# Shaping a minibinder against cysteine dioxygenase

The target is a cysteine dioxygenase from Rikenellaceae. Its binding site joins strands, loops and a short helical stretch, mixing tyrosines and a leucine with charged side chains. The binder is a helical protein of 67 residues.

Target sequence: MERHTVADSFNEQSTSKQGYERFFEGMIDICSAREIDNSLGEELKEYVAEWLKDNSLEPFDNYSESAYSRTYLGRSAEGWEAIVMGWKQGNRTSVHSHPQFAAYNFADGEFEVEIFEPTGEGRARLVQRLHVVAPQSLYSVGRAGEFDNHIHRITCLSPTGHSLHIYSDDALQGLTYEVEE

Starting binder: MEELLRESYKNPKAQELVREFVRSQDLGDREKALEALKEFLELVGGDFEEYKDDPEEVYDKAKMRII

This is the structural model for those sequences.
């Protein structure tokens, strides 16, 4: 039973989704041995947009009633990861931050994206609210080696929705903030 | 459970265990997820027997708390 490592289980889960194992390999070819900057971000944005023209995320139907779903497409030895998230209306993230590179590629549905700035002591203040109608892609480039980059909260407004997320490191290492009014 | 997760912010080891639990659930590794959950609950004073048969509720609450 314990013949699989975490990486092996992750890869098996990723390969069960048609076409997305090849997506991750192509993504890594773009990212490998590259400086993380806006040029890389624009390349990844274009790569995902082209891929999604012919590859729907709707087969990722593992929705959660109370919180969005997460399905890894891959994780590299360098720390890059790609995750498909499935959403139902009202599913909402925490107010949280990210590693150096974070992208969220909304494939279908409608979303509210709230962007925050830190105010100290684990608190953050809302500075921008976006209404996102898919398809639309956003990314941020922040400081290397840090996990307190780009603070947001995402809420699904449509009955269902899907997004494809790319991170340069483990997104679970992000920080969570209390909202300051 | 929400109170136990809130206490995790006071203890870096507890935060690490919650992250490990979420990652293991994301990857479909039930054994590793339950090990992390058990260790977390022992650390923060919770009851593993209460949650061992339905870790998905804990998983959803943890996601809403940390991501």
């Amino acid at each position: 039973m314990e013949r699989h490592t975490v990486a092996d289980s992750f890869n098996e889960q990723s390969t069960s989704k048609q076409g997305y194992e090849r997506f991750f390999e192509g993504m890594i070819d773009i990212c490998s041995a590259r400086e993380i900057d806006n040029s890389l971000g624009e390349e990844l944005k274009e790569y995902v947009a082209e891929w999604l023209k012919d590859n729907s995320l709707e087969p990722f139907d593992n929705y959660s009633e109370s919180a969005y779903s997460r399905t890894y497409l891959g994780r590299s030895a360098e720390g890059w990861e790609a995750i498909v998230m499935g959403w139902k209306q009202g599913n909402r993230t925490s107010v949280h931050s990210h590693p150096q590179f974070a992208a969220y590629n909304f494939a279908d549905g409608e979303f509210e994206v709230e962007i925050f700035e830190p105010t100290g002591e684990g608190r953050a203040r809302l500075v921008q609210r976006l209404h996102v109608v898919a398809p639309q892609s956003l990314y941020s480039v922040g400081r290397a080696g840090e996990f307190d980059n780009h603070i947001h909260r995402i809420t699904c407004l449509s009955p269902t929705g899907h997004s494809l997320h790319i991170y340069s490191d483990d997104a679970l290492q992000g920080l969570t903030y209390e909202v300051e009014e | 459970m929400e109170e136990l997760l809130r206490e995790s912010y006071k203890n870096p080891k507890a935060q690490e265990l919650v992250r490990e639990f979420v990652r293991s659930q994301d990857l479909g590794d039930r054994e590793k997820a339950l090990e992390a959950l058990k260790e977390f609950l022992e650390l923060v004073g919770g009851d593993f027997e209460e949650y061992k048969d339905d870790p998905e509720e804990v998983y959803d609450k943890a996601k809403m708390r940390i991501i």

Nothing here is measured in a laboratory: all structures and effects on binding are computed predictions.

At the start, the binder's second helix lies against target R70, Y72, D170, L172 and Q173. Its fourth helix meets the target loop from S64 to Y68, and its last residue reaches target S94. Each design makes several replacements in the reference, meaning the best binder so far, initially the starting sequence.

## Design 1

The D26->S + K38->R + I67->S form of the binder is predicted to grip the target far less tightly. In the reference, binder D26 forms a salt bridge with target R70, and terminal I67 rests against target Y68, R70 and L172. Binder K38 has no lasting contact. Serine supplies neither the charge nor the bulk, though the blame cannot be divided. No reliable pose emerges, and the reference stays.

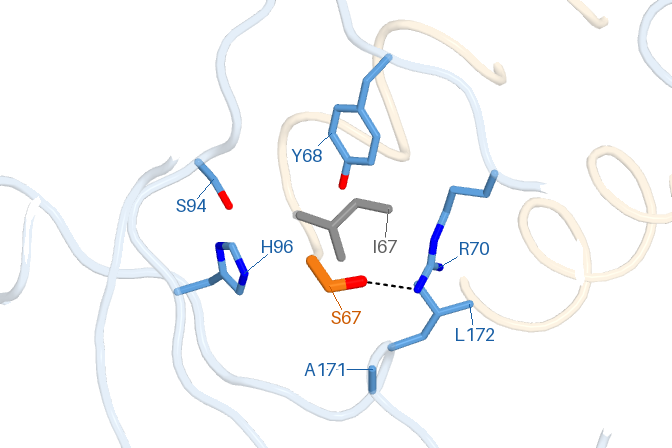
I67->S near target Y68, R70, S94 and L172, with the old side chain gray, the new one orange and target residues blue. Dashes in these pictures mark polar contacts in a single prediction; the text goes by what most predictions agree on, which may be fewer bonds.

## Design 2

Following R23->P + E31->F + I67->A, predicted binding is sharply reduced. Binder R23 pairs with target D170 from within helix 2, so proline removes that charge and may distort the helix. Alanine trims the terminal side chain, while binder E31, in helix 3, has no steady partner to lose. The variant cannot be placed with confidence and is dropped.

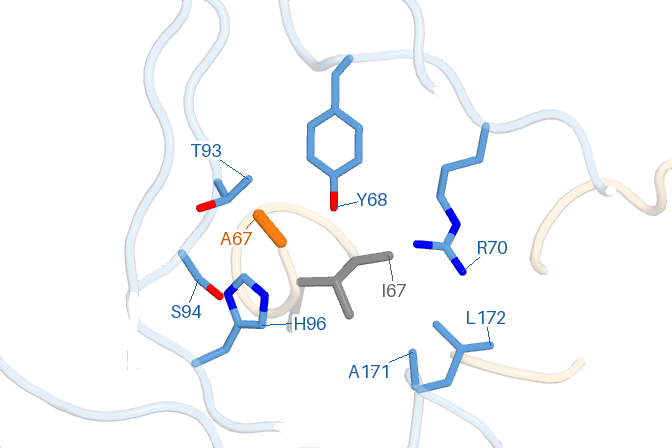
I67->A laid onto the reference pose, beside target Y68, R70, S94 and L172.

## Design 3

For modelled binding, L27->Y + D29->V + K63->Q is strongly detrimental. Binder L27 leans on target Y72, and binder K63 touches target A67 while hydrogen bonding to the backbone of target Y68. Binder D29 sits in a loop without steady contact. Tyrosine may be too bulky, or glutamine too short, but there is no trustworthy pose to check.

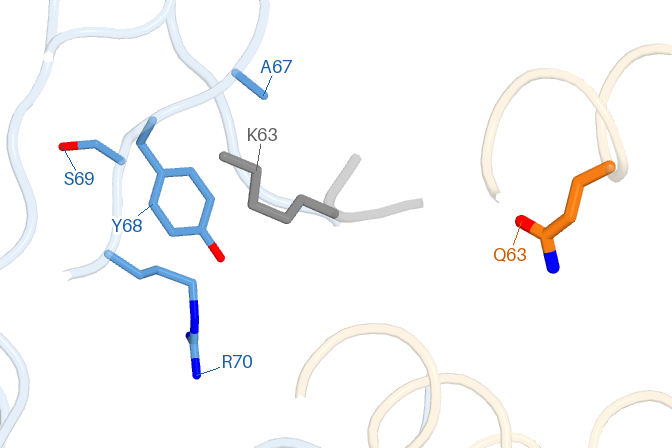
K63->Q overlaid on the reference pose, along target A67 to R70.

## Design 4

The D26->S + L27->M + I67->S binder is expected to hold the target much more loosely, and its placement is uncertain. The serines of design 1 return, again removing the salt bridge to target R70 and the terminal hydrophobic side chain. Offering methionine to target Y72 does not rescue them, so the reference stands.

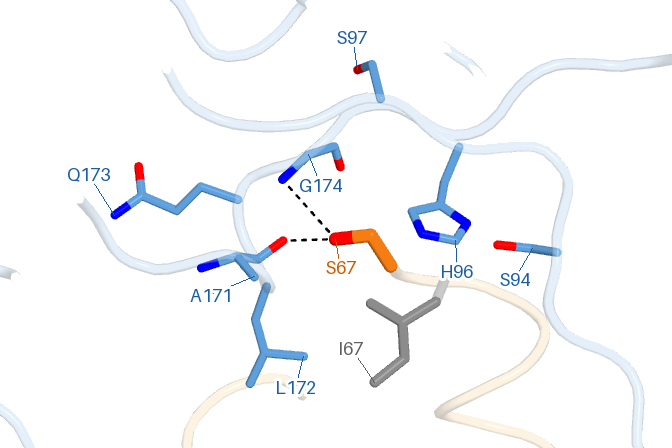
I67->S with target S94, H96 and L172.

## Design 5

With D26->V + E31->Q + D60->L, computed binding falls steeply. Binder D60, on helix 4, hydrogen bonds to target S64 and S66, which a leucine side chain cannot do. Valine likewise cannot pair with target R70. Losing polar anchors on both contacting helices could explain why no convincing complex forms.

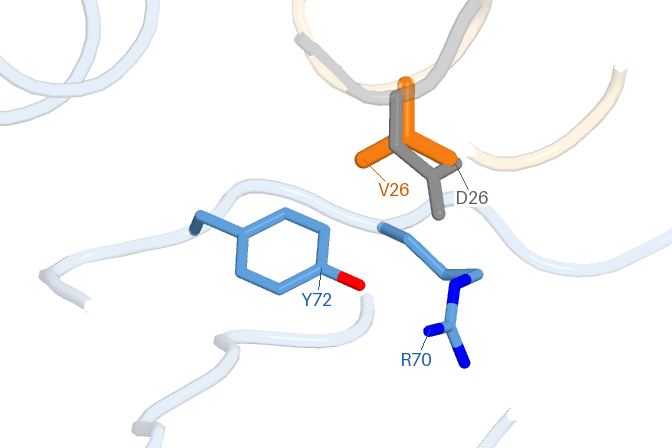
D26->V superimposed on the reference pose, facing target R70 and Y72.

## Design 6

Y59->L + I66->V + I67->T is detrimental to predicted binding, and the pose shifts. Binder positions 59 and 66 at most graze the target, before or after. The new T67 hydrogen bonds to target Y68, S94 and H96 and still touches R70 and L172, but no longer packs against Y68.

Elsewhere, binder R23 gains contact with target Y72, while binder R19 loses its bond to the target G174 backbone and binder M64 leaves target A67. The losses seem to outweigh the gains, and nothing carries forward.

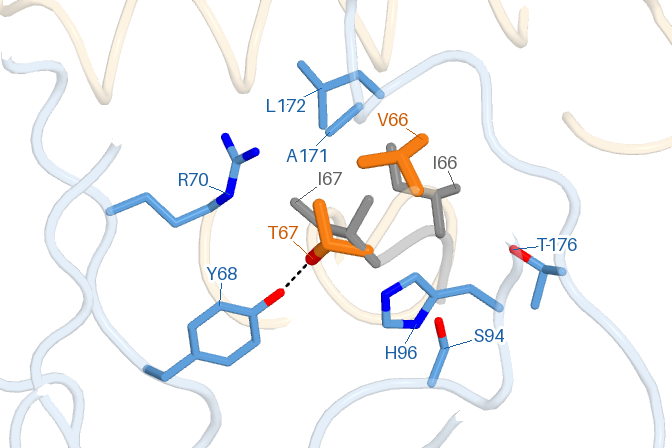
I67->T + I66->V among target Y68, R70, S94, H96, L172 and T176.

## Design 7

The R19->E + R23->E + E31->D form has a far weaker predicted grip, with no dependable pose. Binder R19 lies along target L172 and Q173, hydrogen bonding to Q173 and the backbone of L172 and G174. Glutamate cannot donate such bonds, and at binder position 23 it would probably repel target D170.

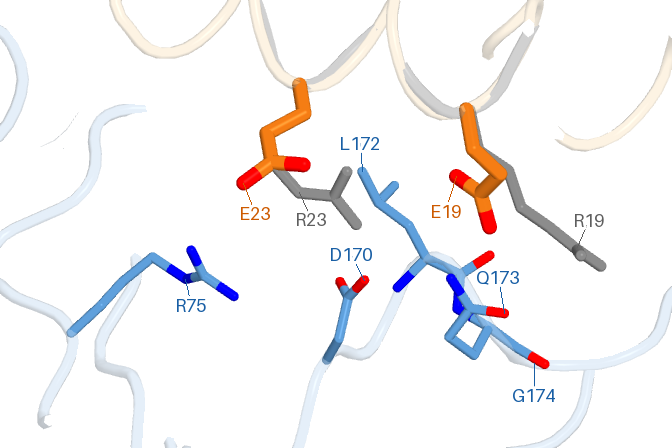
R19->E + R23->E laid onto the reference pose, near target R75, D170, L172 and Q173.

## Design 8

Following R23->H + D26->W + E31->F, modelled binding is reduced. Histidine is shorter than arginine and mostly neutral, and tryptophan is uncharged, so the salt bridges to target D170 and R70 probably both go. The drop is milder than most so far, but without a reliable pose the contacts cannot say why.

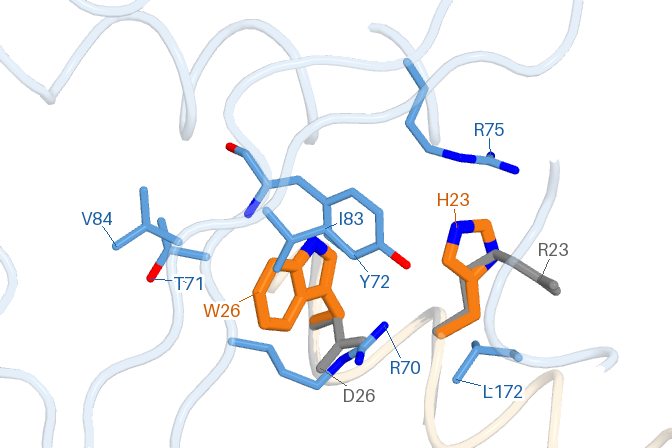
D26->W + R23->H overlaid on the reference pose, against target R70, Y72, R75 and L172.

## Design 9

For predicted binding, Y9->Q + R23->V + D26->Q is very harmful. The same two salt bridges lose their binder charges, and helix 1 gives up the ring that rests on target T176. Valine also suits helices poorly. Any of these could contribute, as the binder finds no clear placement.

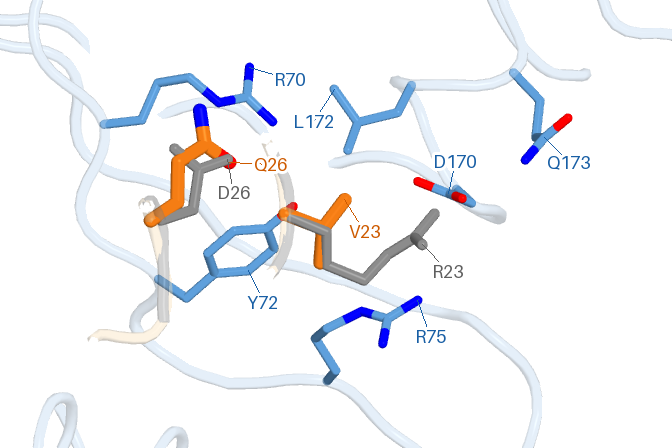
D26->Q + R23->V set on the reference pose, with target R70, Y72, D170 and L172.

## Design 10

The L27->D + K63->R + I66->V binder is computed to grip far less tightly, and its pose is unresolved. The replacements at 63 and 66 are chemically mild. Aspartate is the more obvious suspect, since it puts a short, charged group where leucine covers target Y72, but it is not tested alone.

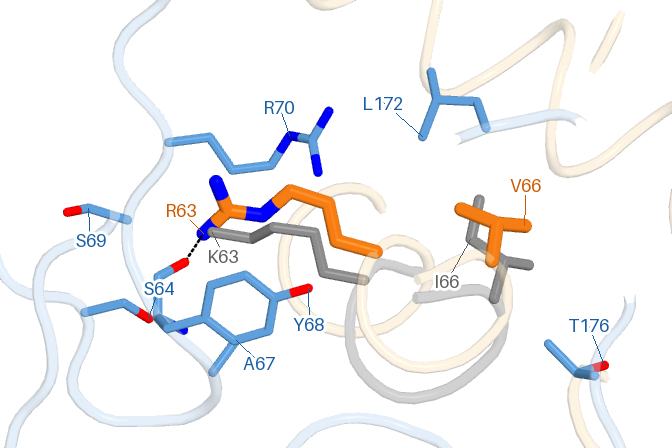
K63->R + I66->V near target A67, Y68, R70 and T176.

## Design 11

After D26->Q + L27->E + E31->K, expected binding is greatly reduced, with no credible pose. The acid on helix 2 effectively moves one position along. That likely deprives target R70 of its partner while placing a charge against the ring of target Y72.

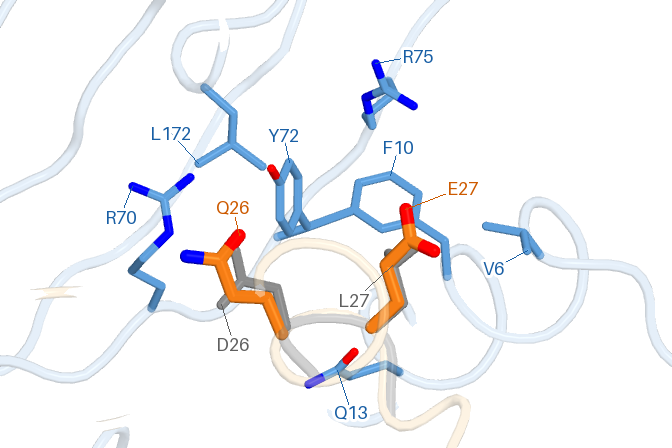
D26->Q + L27->E superimposed on the reference pose, near target F10, R70, Y72 and R75.

## Design 12

R23->M + L27->I + R65->V is severely detrimental to modelled binding. Methionine could still touch target L172 but cannot form a salt bridge with target D170. Binder R65 bonds to target T176 through its backbone, so the cost of changing that side chain is less clear. Two beta-branched residues may also strain the helices, though the pose is too uncertain to tell.

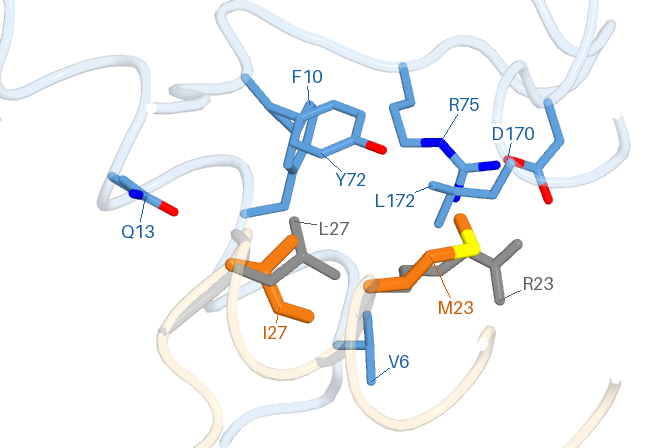
R23->M + L27->I laid onto the reference pose, beside target Y72, R75, D170 and L172.

## Design 13

The R19->S + L27->V + K32->Y form is predicted to hold on much more weakly, without a settled pose. Serine probably cannot match arginine's reach across target L172 and Q173, and valine offers target Y72 less surface. Binder K32 has no regular contact. The starting sequence remains the reference.

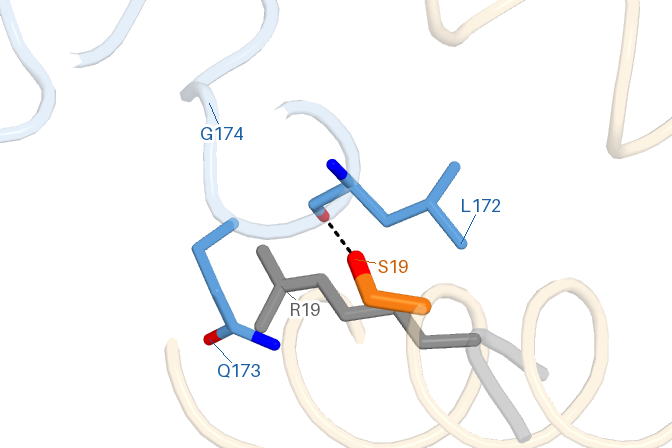
R19->S beside target L172, Q173 and G174.

## Design 14

Following D26->S + K63->L + M64->I + I67->S, predicted binding is enhanced, and this becomes the reference. Binder S26 touches target Y72, without the old salt bridge. Binder L63 trades lysine's hydrogen bond for packing against target Y68 and R70, and binder I64 keeps contact with target A67. Terminal S67 hydrogen bonds to target Y68 and R70 and pairs backbone to backbone with target S94. Binder L27 also gains target R75, while binder Y9 stops packing against target T176.

Both serines appear in designs 1 and 4, which fare badly. The nonpolar replacements on helix 4 plausibly make the difference, although their separate shares are unknown.

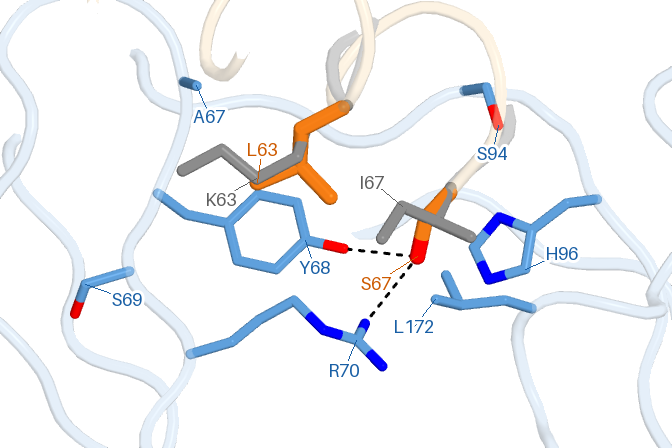
I67->S + K63->L among target A67, Y68, R70 and S94.

## Design 15

For computed binding, R19->F + S26->Q + S67->V is highly detrimental. Phenylalanine cannot reproduce arginine's hydrogen bonds to target L172 and Q173, and valine lacks the hydroxyl that serine offers target Y68 and R70. Glutamine adds bulk beside target Y72. The lost polar contacts may be why no firm pose appears.

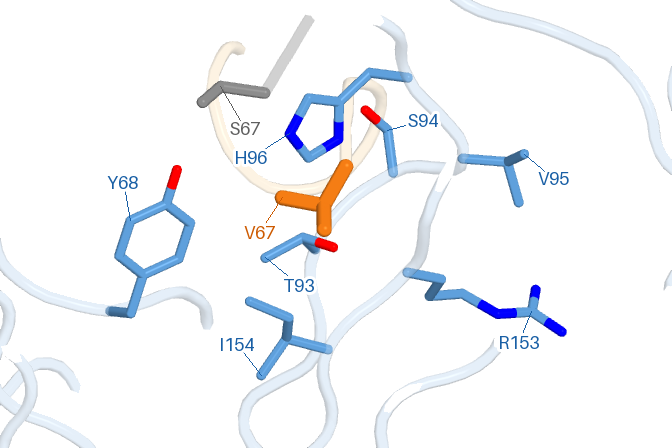
S67->V overlaid on the reference pose, near target Y68, S94 and H96.

## Design 16

The R19->M + R23->D + S26->L + L63->D binder has a far looser modelled grip and no reliable placement. Both arginines of helix 2 disappear, one becoming an acid near target D170, and leucine enlarges the residue beside target Y72. Aspartate at 63 probably spoils the packing on target Y68. Design 14 stays the reference.

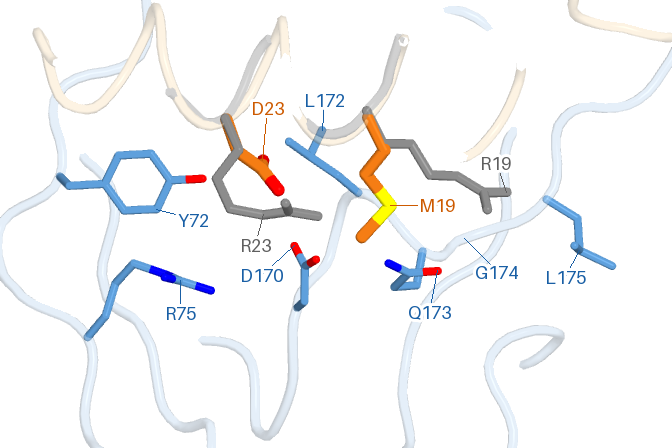
R19->M + R23->D set on the reference pose, with target R75, D170, L172 and Q173.

## Design 17

With Q15->L + L27->M + R65->A, predicted binding improves, and all three carry forward. Binder M27 covers target Y72 and R75 as leucine does. Binder L15 makes no steady contact, A65 only brushes target T176, and binder S67 loses its bond to target R70. The contacts do not explain the gain, though leucine and alanine may help by favoring helix formation.

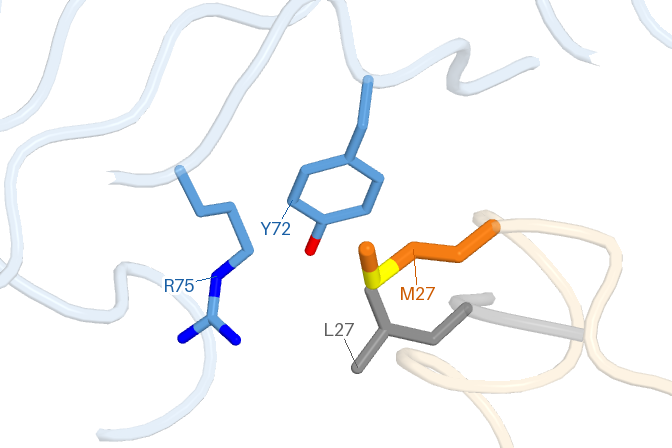
L27->M against target Y72 and R75.

## Design 18

For expected binding, Y9->K + Q25->M + E56->D is beneficial, and the design becomes the reference. In design 17, binder Y9 both touches and hydrogen bonds to target T176, and lysine keeps only the bond. Binder positions 25 and 56 have no lasting contacts before or after. Binder L63 gains packing with target A67, suggesting a small adjustment in fit that cannot be credited to one replacement.

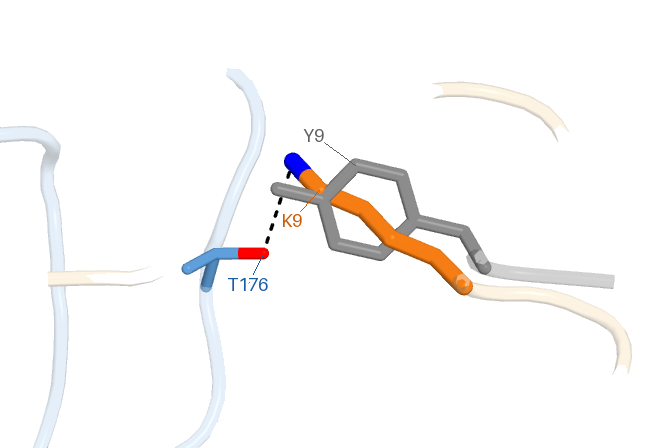
Y9->K beside target T176.

## What this target wants

Design 18 is the best overall, with a confidently modelled interface and far better predicted binding than the start. It combines the replacements of designs 14, 17 and 18.

Final binder: MEELLRESKKNPKALELVREFVRSMSMGDREKALEALKEFLELVGGDFEEYKDDPDEVYDKALIAIS

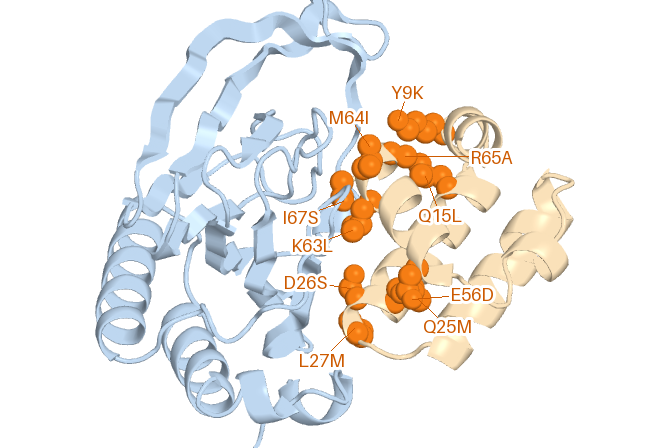
The final complex, with the target pale blue, the binder pale orange and side chains that differ from the start as orange spheres.

On binder helix 2, the predictions favor arginine at 19 for hydrogen bonds around target L172 and Q173, and arginine at 23 to pair with target D170. Binder V22 adds nonpolar contact with target L172, and binder E16 bonds to target Q173. Leucine or methionine at 27 covers target Y72 and R75.

On helix 4, they favor aspartate at 60 for target S64, with nonpolar residues at 63 and 64 against target S66 to Y68. In that company, serine fits at 26 and at 67, where it bonds to target Y68 and S94. On helix 1, lysine at 9 supplies a hydrogen bond to target T176.

The predictions disfavor designs that remove either arginine, put an acid at 27 or 63, or introduce the two serines without the helix 4 replacements. Because every replacement comes in a group, these preferences are best read as applying to combinations.